Redesigning a minibinder against a bacterial host attachment protein

The target was a bacterial host attachment protein, or possibly one domain of it.

Target sequence: MKKEVGLWIDHRKAVIVTIEDEIEVTLEIRSNVEKHARFSSGAQSKDPNQPKGSTAEDMRDRQFGDHLDSFYDGIISMIRKADSIWIFGPGEAKGELEKRLKLAGLGERIVGIETVDKMTDRQIATKIRDRYLR

The site combined an extended stretch of the target, from Ile23 to Asn32, with a neighbouring helix carrying Ser70, Phe71, Asp73, Gly74, Ser77 and Met78, followed by Arg80 and Lys81 in a loop. The binder, 75 residues long, faced it with its third and fourth helices and the loop between them.

Starting binder: DLLDMVRREVESLDDPEERADLLELLDSPEAREAIEEARREVAEGGLPPGNPYFPYIMIQQVIAALRRRRRRRRQ

Structure prediction before any mutation:
Amino acid sequence: MKKEVGLWIDHRKAVIVTIEDEIEVTLEIRSNVEKHARFSSGAQSKDPNQPKGSTAEDMRDRQFGDHLDSFYDGIISMIRKADSIWIFGPGEAKGELEKRLKLAGLGERIVGIETVDKMTDRQIATKIRDRYLR
Amino acid sequence: DLLDMVRREVESLDDPEERADLLELLDSPEAREAIEEARREVAEGGLPPGNPYFPYIMIQQVIAALRRRRRRRRQ
Repeated sequence: MKKEVGLWIDHRKAVIVTIEDEIEVTLEIRSNVEKHARFSSGAQSKDPNQPKGSTAEDMRDRQFGDHLDSFYDGIISMIRKADSIWIFGPGEAKGELEKRLKLAGLGERIVGIETVDKMTDRQIATKIRDRYLR
Repeated sequence: DLLDMVRREVESLDDPEERADLLELLDSPEAREAIEEARREVAEGGLPPGNPYFPYIMIQQVIAALRRRRRRRRQ
């Protein structure tokens, strides 16, 4: 059975639309760093081998990078089973996700990457539906 | 409690008809089935349990499972 995915992504959120067995489902993941950082095992480390490069600003900068890594890992987990992946968005997040998908061995499933402006959830779903009509 | 977290997320949805339908599903036996489906999806997606998005993605996968059940009922 074919699972088709399209997503709109920037550094603040991803809106993921899946079509599987003719059922369309929208998922949203937000990258809100300040809320989700309190749930992580973040800057506090009990691992004796973890490097310490720690001013408060260095830790905040590392936390943003680690947060985006975790955000993209989350997105990949939600789309890993897709047979086709179409990525669009206004900025650099779409290319960053593309690179991670390629590293994860999913590069051949990417059917397109497209620069677009901000879109509503309805516009995103319509764009994806129009692409995957047969 | 995953069910409570999902309920709070569903209560924040803007579409009142969808919100009502999903709350009804959460009060039915299909809630357990949606949770099991979500657990399977997260496991098959390979997300590390220590990832800070793990609880959020679990919630979103339950909502996705509920939305699939809602769409089947409406067909």

The structures and binding effects described here, however plausible, were computed and never measured. Each round altered the binder and compared the result with the reference, the best design up to that point.

1. E41Q left the ranking about the same. Glu41, in the binder's third helix, had formed a salt bridge with the target's Lys81, whereas neutral Gln41 only grazed the target's Lys3. The bridge from binder Glu44 to Lys81 also disappeared, suggesting that these charge pairs contributed little. The starting design remained the reference.

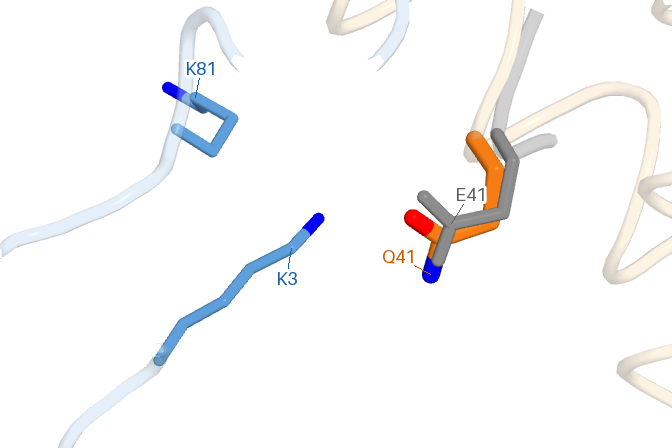
E41Q near target Lys3 and Lys81, with the old side chain gray, the new one orange and target residues blue. These views use one predicted model apiece and draw its polar contacts as dashes; the text follows the consensus of the predictions, so the two can differ.

2. L47H ranked worse and was dropped. In the binder's loop, Leu47 had rested against Asp73 and Ser77 of the target helix. The histidine variant could not be placed with confidence, so its contacts were unknown. A rigid, polar ring may have fitted this surface less well than leucine.

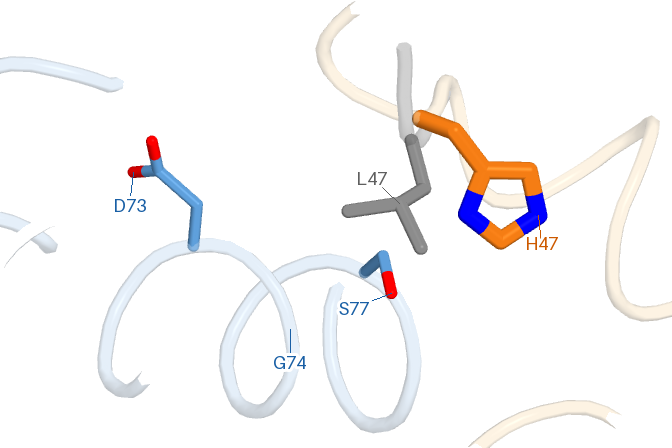
L47H with target Asp73, Gly74 and Ser77.

3. Together, E41Q, E44D and R68E ranked worse and were discarded. Both glutamates had paired with target Lys81, while Arg68, in the fourth helix, had brushed target Ile23 and Val25. No reliable binding mode emerged. Since E41Q alone had been tolerated, the shortened acid at 44, the reversed charge at 68 or the combination was probably responsible.

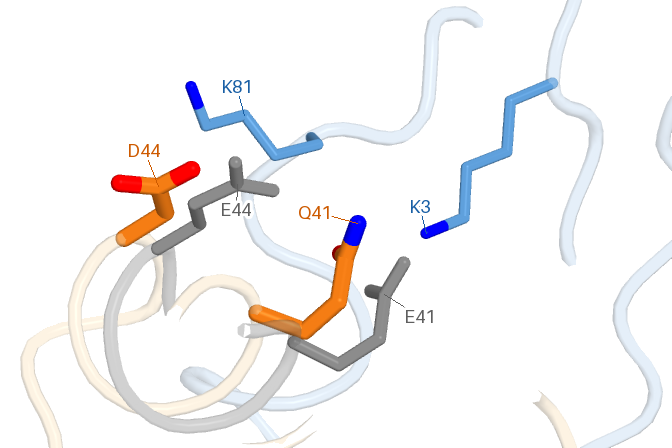
E44D and E41Q with target Lys3 and Lys81.

4. P52S made no real difference to the ranking and was not kept. The loop's Pro52 had packed against target Ser70, which serine scarcely reached, and binder Glu41 gained a salt bridge to target Lys3. The proline ring appeared dispensable.

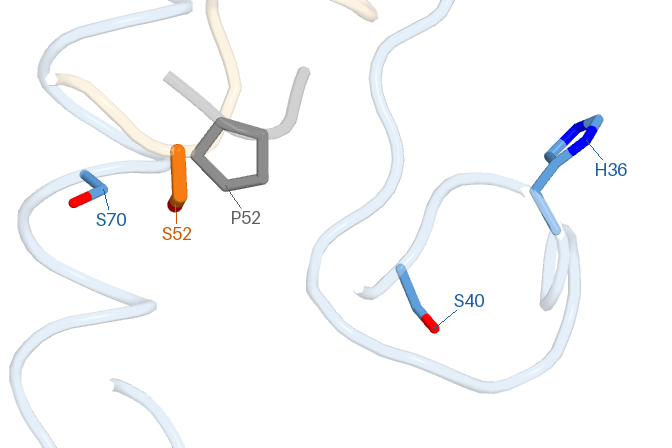
P52S with target His36, Ser40 and Ser70.

5. A variant carrying G45N, P52Y and R68Y ranked worse and was set aside. Gly45, in the third helix, had lightly touched target Ser77 and Arg80, Pro52 had met Ser70, and Arg68 had lain near Ile23 and Val25. Crowding by the larger residues at 45 and 52 was conceivable, but the uncertain model could not single out a cause.

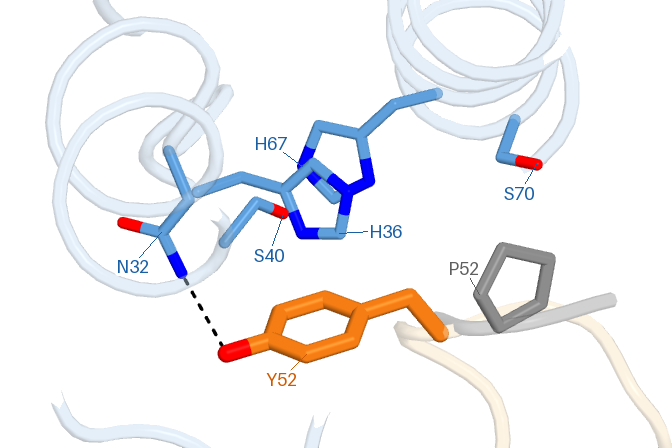
P52Y with target Asn32, His36, Ser40, His67 and Ser70.

6. With Q60M, the design ranked about level with the reference, which stayed in place. Gln60, in the fourth helix, had made only glancing contact with target Leu27, Glu28 and Met78. Methionine packed against Val25 and Leu27, while binder Leu47 lost touch with target Asp73. The added hydrophobic contact brought no net benefit.

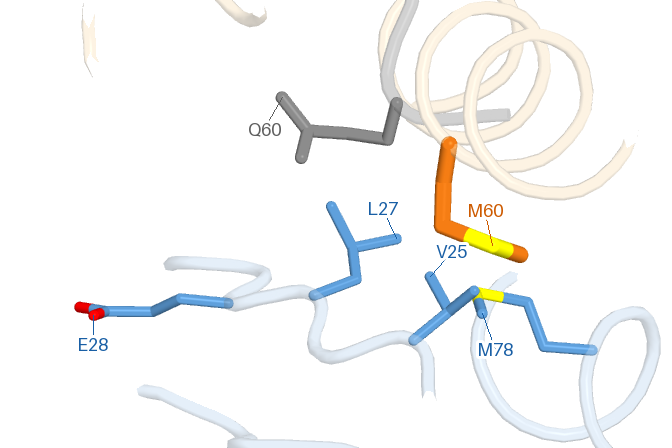
Q60M with target Val25, Leu27, Glu28 and Met78.

7. Q60E ranked far better and became the reference. Where glutamine had hardly engaged, Glu60 packed against target Glu28 and hydrogen-bonded to its backbone. A carboxylate is a strong acceptor for an exposed backbone NH, which may explain why an acid suited a spot beside another acid. Binder Tyr53 also gained a hydrogen bond to the backbone of target Ser31, and both Tyr53 and Tyr56 reached target Val33, although Leu47 left Asp73.

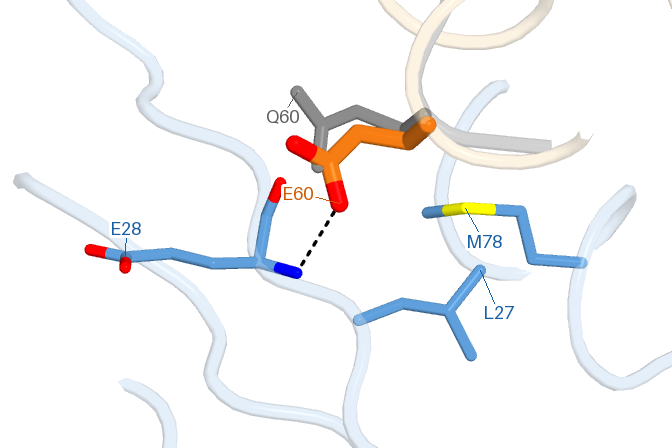
Q60E with target Leu27, Glu28 and Met78.

8. Adding Y56Q gave a design that ranked better, and it was carried forward. Tyr56, in the fourth helix, had leaned on target Val33; Gln56 instead packed against Ile29 and hydrogen-bonded to the backbone of Arg30. Binder Tyr53 gave up its contacts with Ile29, Ser31's backbone and Val33. A flexible amide able to pair with the target's strand evidently outweighed those losses.

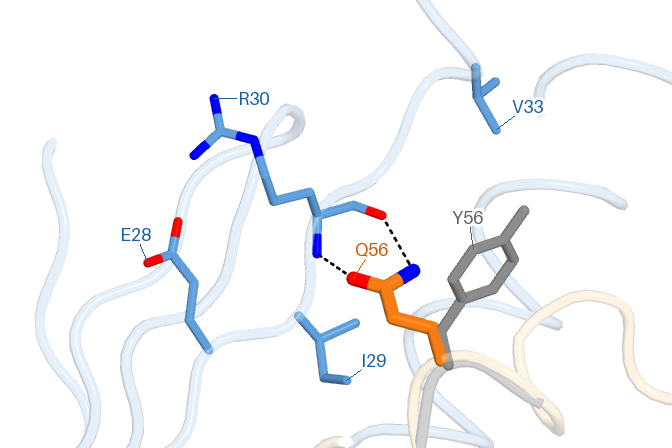
Y56Q with target Glu28, Ile29, Arg30 and Val33.

9. G45A ranked far worse and was rejected. In the reference, the backbone of Gly45 hydrogen-bonded to target Arg80. Alanine lost that bond and pressed against Ser77, and new packing between binder Glu60 and target Leu27 did not compensate. Even a methyl group probably hindered the close approach or backbone shape that glycine allowed.

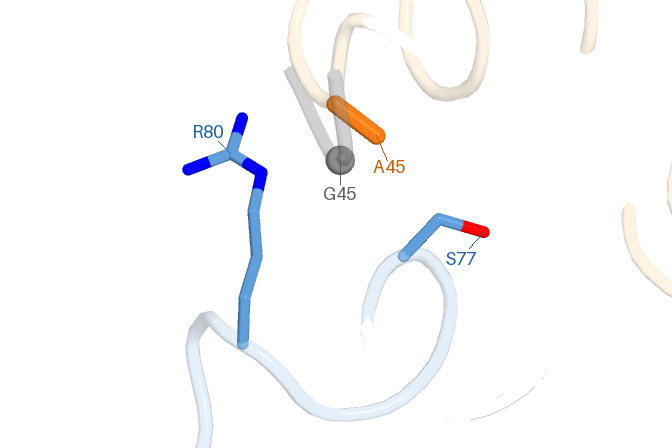
G45A with target Ser77 and Arg80.

10. The ranking hardly moved with L22V, so leucine stayed. Neither side chain at this position in the binder's second helix made lasting contact with the target, consistent with the lack of effect.

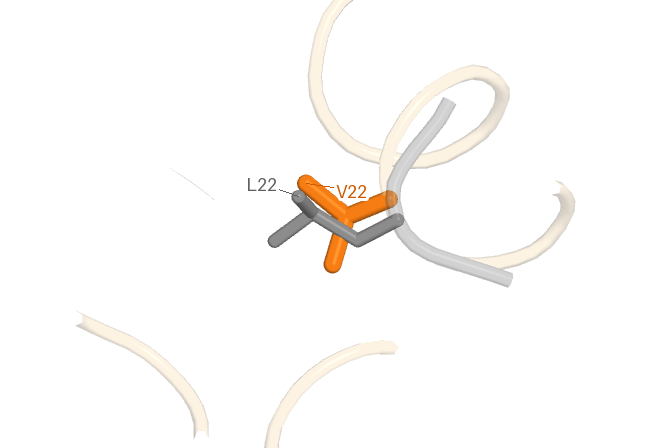
L22V, with no target residue close enough to be drawn.

11. Combining G50A, E60R and Q61L produced a design that ranked far worse and was abandoned. Loop position 50 stayed clear of the target. Arg60 still bonded to the backbone of target Glu28 but packed on Ile29, and Leu61 settled against Leu27, which Gln61 had only skimmed. Further along the helix, binder Arg67 lost target Val25 and its bond to the Thr26 backbone, and Arg71 lost its packing on Ile23. The helix may have shifted, though no one change could be blamed.

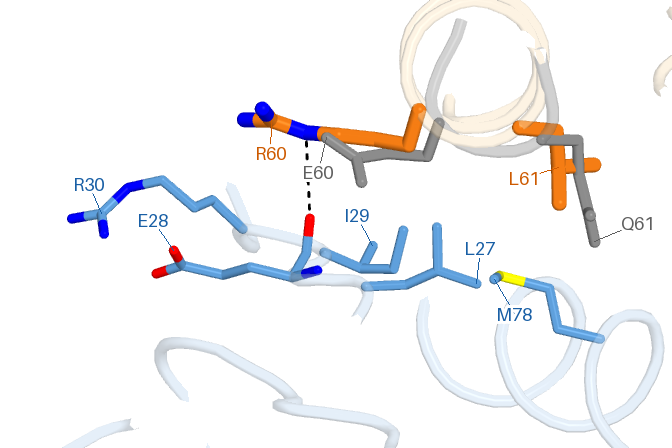
E60R and Q61L with target Leu27, Glu28, Ile29, Arg30 and Met78.

12. G45A, Q56Y and E60Q together ranked far worse, and the reference stood. The residues replaced had hydrogen-bonded to target Arg80, Arg30 and Glu28, respectively, and the variant had no dependable placement. The result fitted earlier rounds, since it undid both accepted changes and repeated the costly alanine.

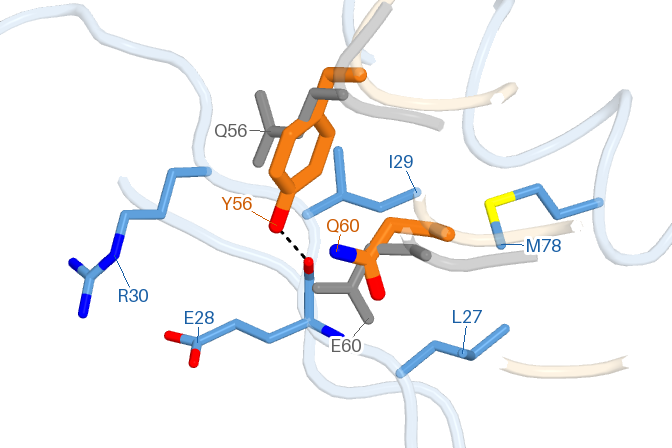
Q56Y and E60Q with target Leu27, Glu28, Ile29, Arg30 and Met78.

13. The set E60Y, R67L and R72M ranked far worse and was not retained. Tyr60 traded the Glu28 backbone bond for one to target Thr18 and packing on Val25, Leu27 and Met78. Leu67 could not replace arginine's bond to the Thr26 backbone, and Met72 lost a faint contact with Ile23. Binder Gln56 also let go of Ile29 and Arg30, and Ala64 of Leu27. New contacts, including Tyr53 with target Ile29 and Arg71 with the Asp21 backbone, apparently could not offset the lost bonds along the strand.

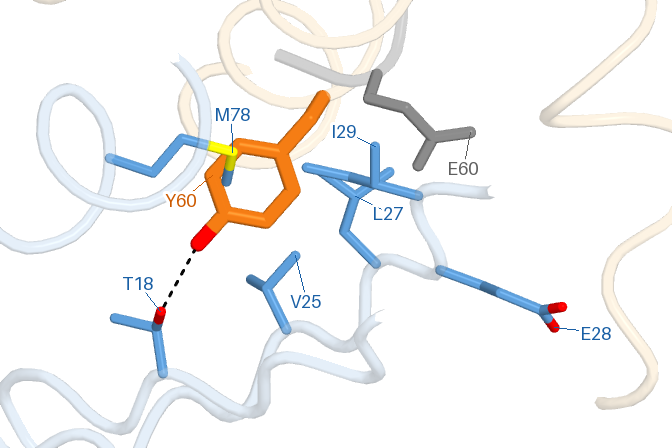
E60Y with target Thr18, Val25, Leu27, Glu28, Ile29 and Met78.

14. Y53V ranked worse, so tyrosine was kept. At the start of the fourth helix, its ring had spanned target Ser31, Ser70 and Phe71, while valine reached only Ser70. The binder's loop contacts rearranged: Asn51 exchanged its bond to the Ser70 backbone for others to Ser70 and Asp73, Pro52 lost Ser70, and Leu47 regained Asp73. Valine was probably too short to bridge the two parts of the site.

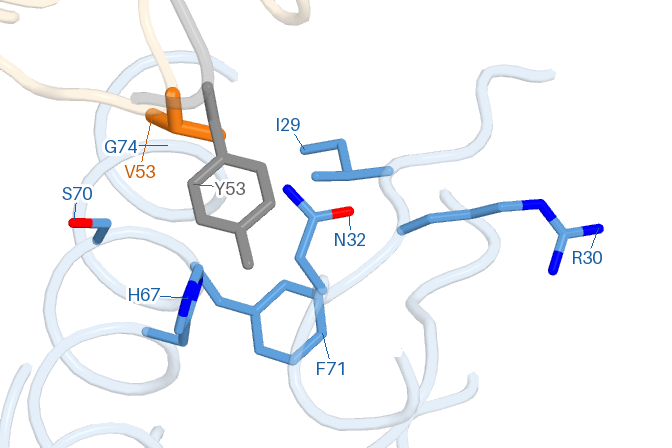
Y53V with target Ile29, Arg30, Asn32, His67, Ser70, Phe71 and Gly74.

15. P52L ranked much like the reference and was not adopted. Leucine packed on target His67 where proline had met Ser70, and binder Tyr53 recovered its bond to the Ser31 backbone. As with serine, the position proved accommodating.

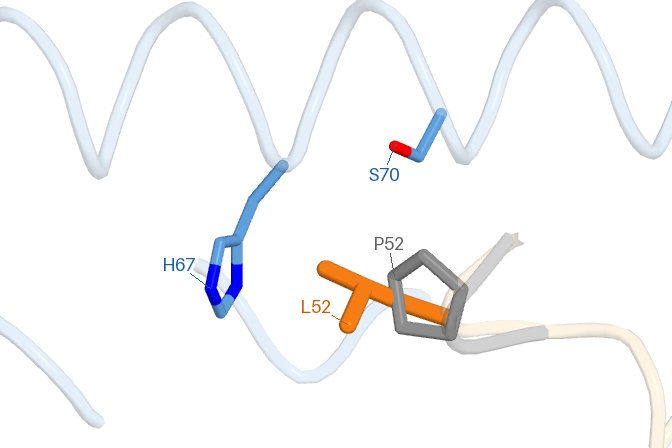
P52L with target His67 and Ser70.

16. With I57N, R72A and Q75N, the design ranked far worse and was discarded. Ile57, in the fourth helix, had nestled among target Ile29, Gly74 and Met78. Asparagine kept Met78 and bonded to the Gly74 backbone, but lost Ile29. Positions 72 and 75 lost slight contacts with Ile23, Arg67 left Val25 and Arg71 stopped packing on Ile23, although Leu47 and Tyr53 gained packing. Placing a polar amide in a hydrophobic patch was a plausible cause, but it was not tested alone.

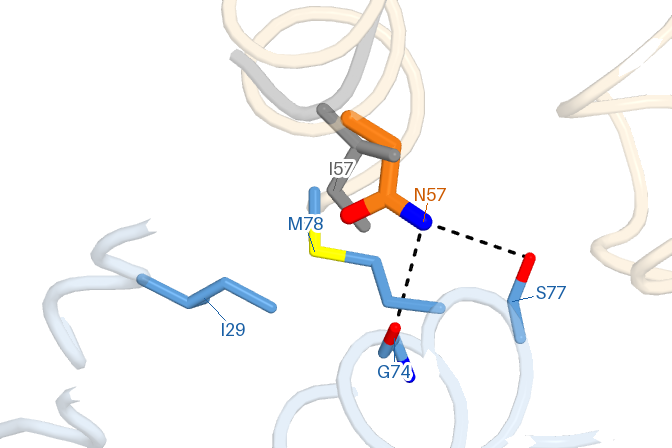
I57N with target Ile29, Gly74, Ser77 and Met78.

17. S12R, I57V and R71Q jointly ranked better and gave the new reference. Position 12, in the first helix, made no steady target contact before or after. Val57 no longer reached target Ile29 but kept nonpolar packing on Gly74 and Met78, and Gln71 preserved arginine's contacts with Ile23 and the Glu24 backbone. Binder Glu44 gained packing on target Lys81, and Leu47 on Asp73 and Gly74. The smaller valine may have let the binder sit closer, but credit could not be divided among the changes.

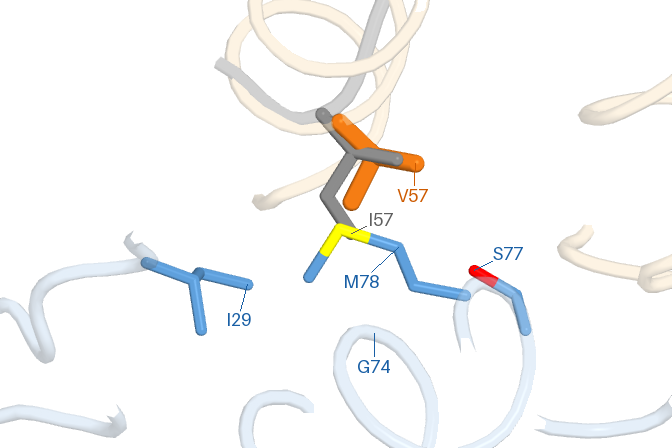
I57V with target Ile29, Gly74, Ser77 and Met78.

This last reference was the best design overall. It carried S12R, Y56Q, I57V, Q60E and R71Q, ranked far better than the start, and had a confidently predicted interface.

Final binder: DLLDMVRREVERLDDPEERADLLELLDSPEAREAIEEARREVAEGGLPPGNPYFPQVMIEQVIAALRRRRQRRRQ

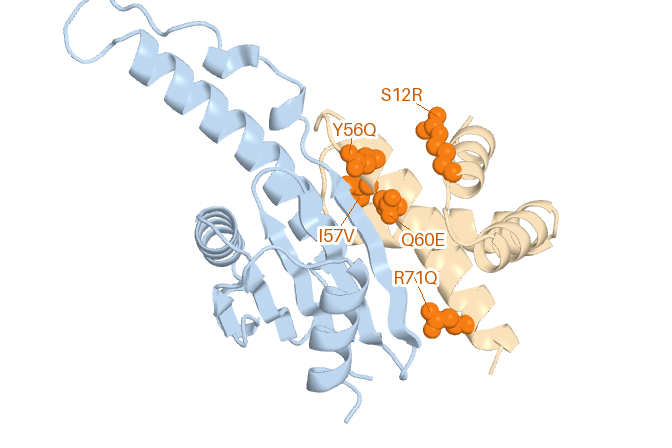
The final complex, with the target pale blue, the binder pale orange and side chains that differ from the start as orange spheres.

The predictions favored a binder whose fourth helix laid polar side chains along the backbone of the target's strand. Glu60 at target Glu28 and Gln56 at Arg30 had the clearest support, with Arg67 at Thr26 and Gln71 at Glu24 continuing the row. They also favored a large aromatic residue at binder position 53 reaching Phe71, valine or isoleucine at 57 over Gly74 and Met78, leucine at 47 against the target helix, and glycine at 45 beside Arg80. Position 52 and the salt bridges to Lys81 appeared more forgiving. The changes to avoid, by these predictions, were adding a side chain at 45, putting histidine at 47, shrinking Tyr53 and, less certainly, making 57 polar or trading hydrogen bonds to the strand for hydrophobic bulk.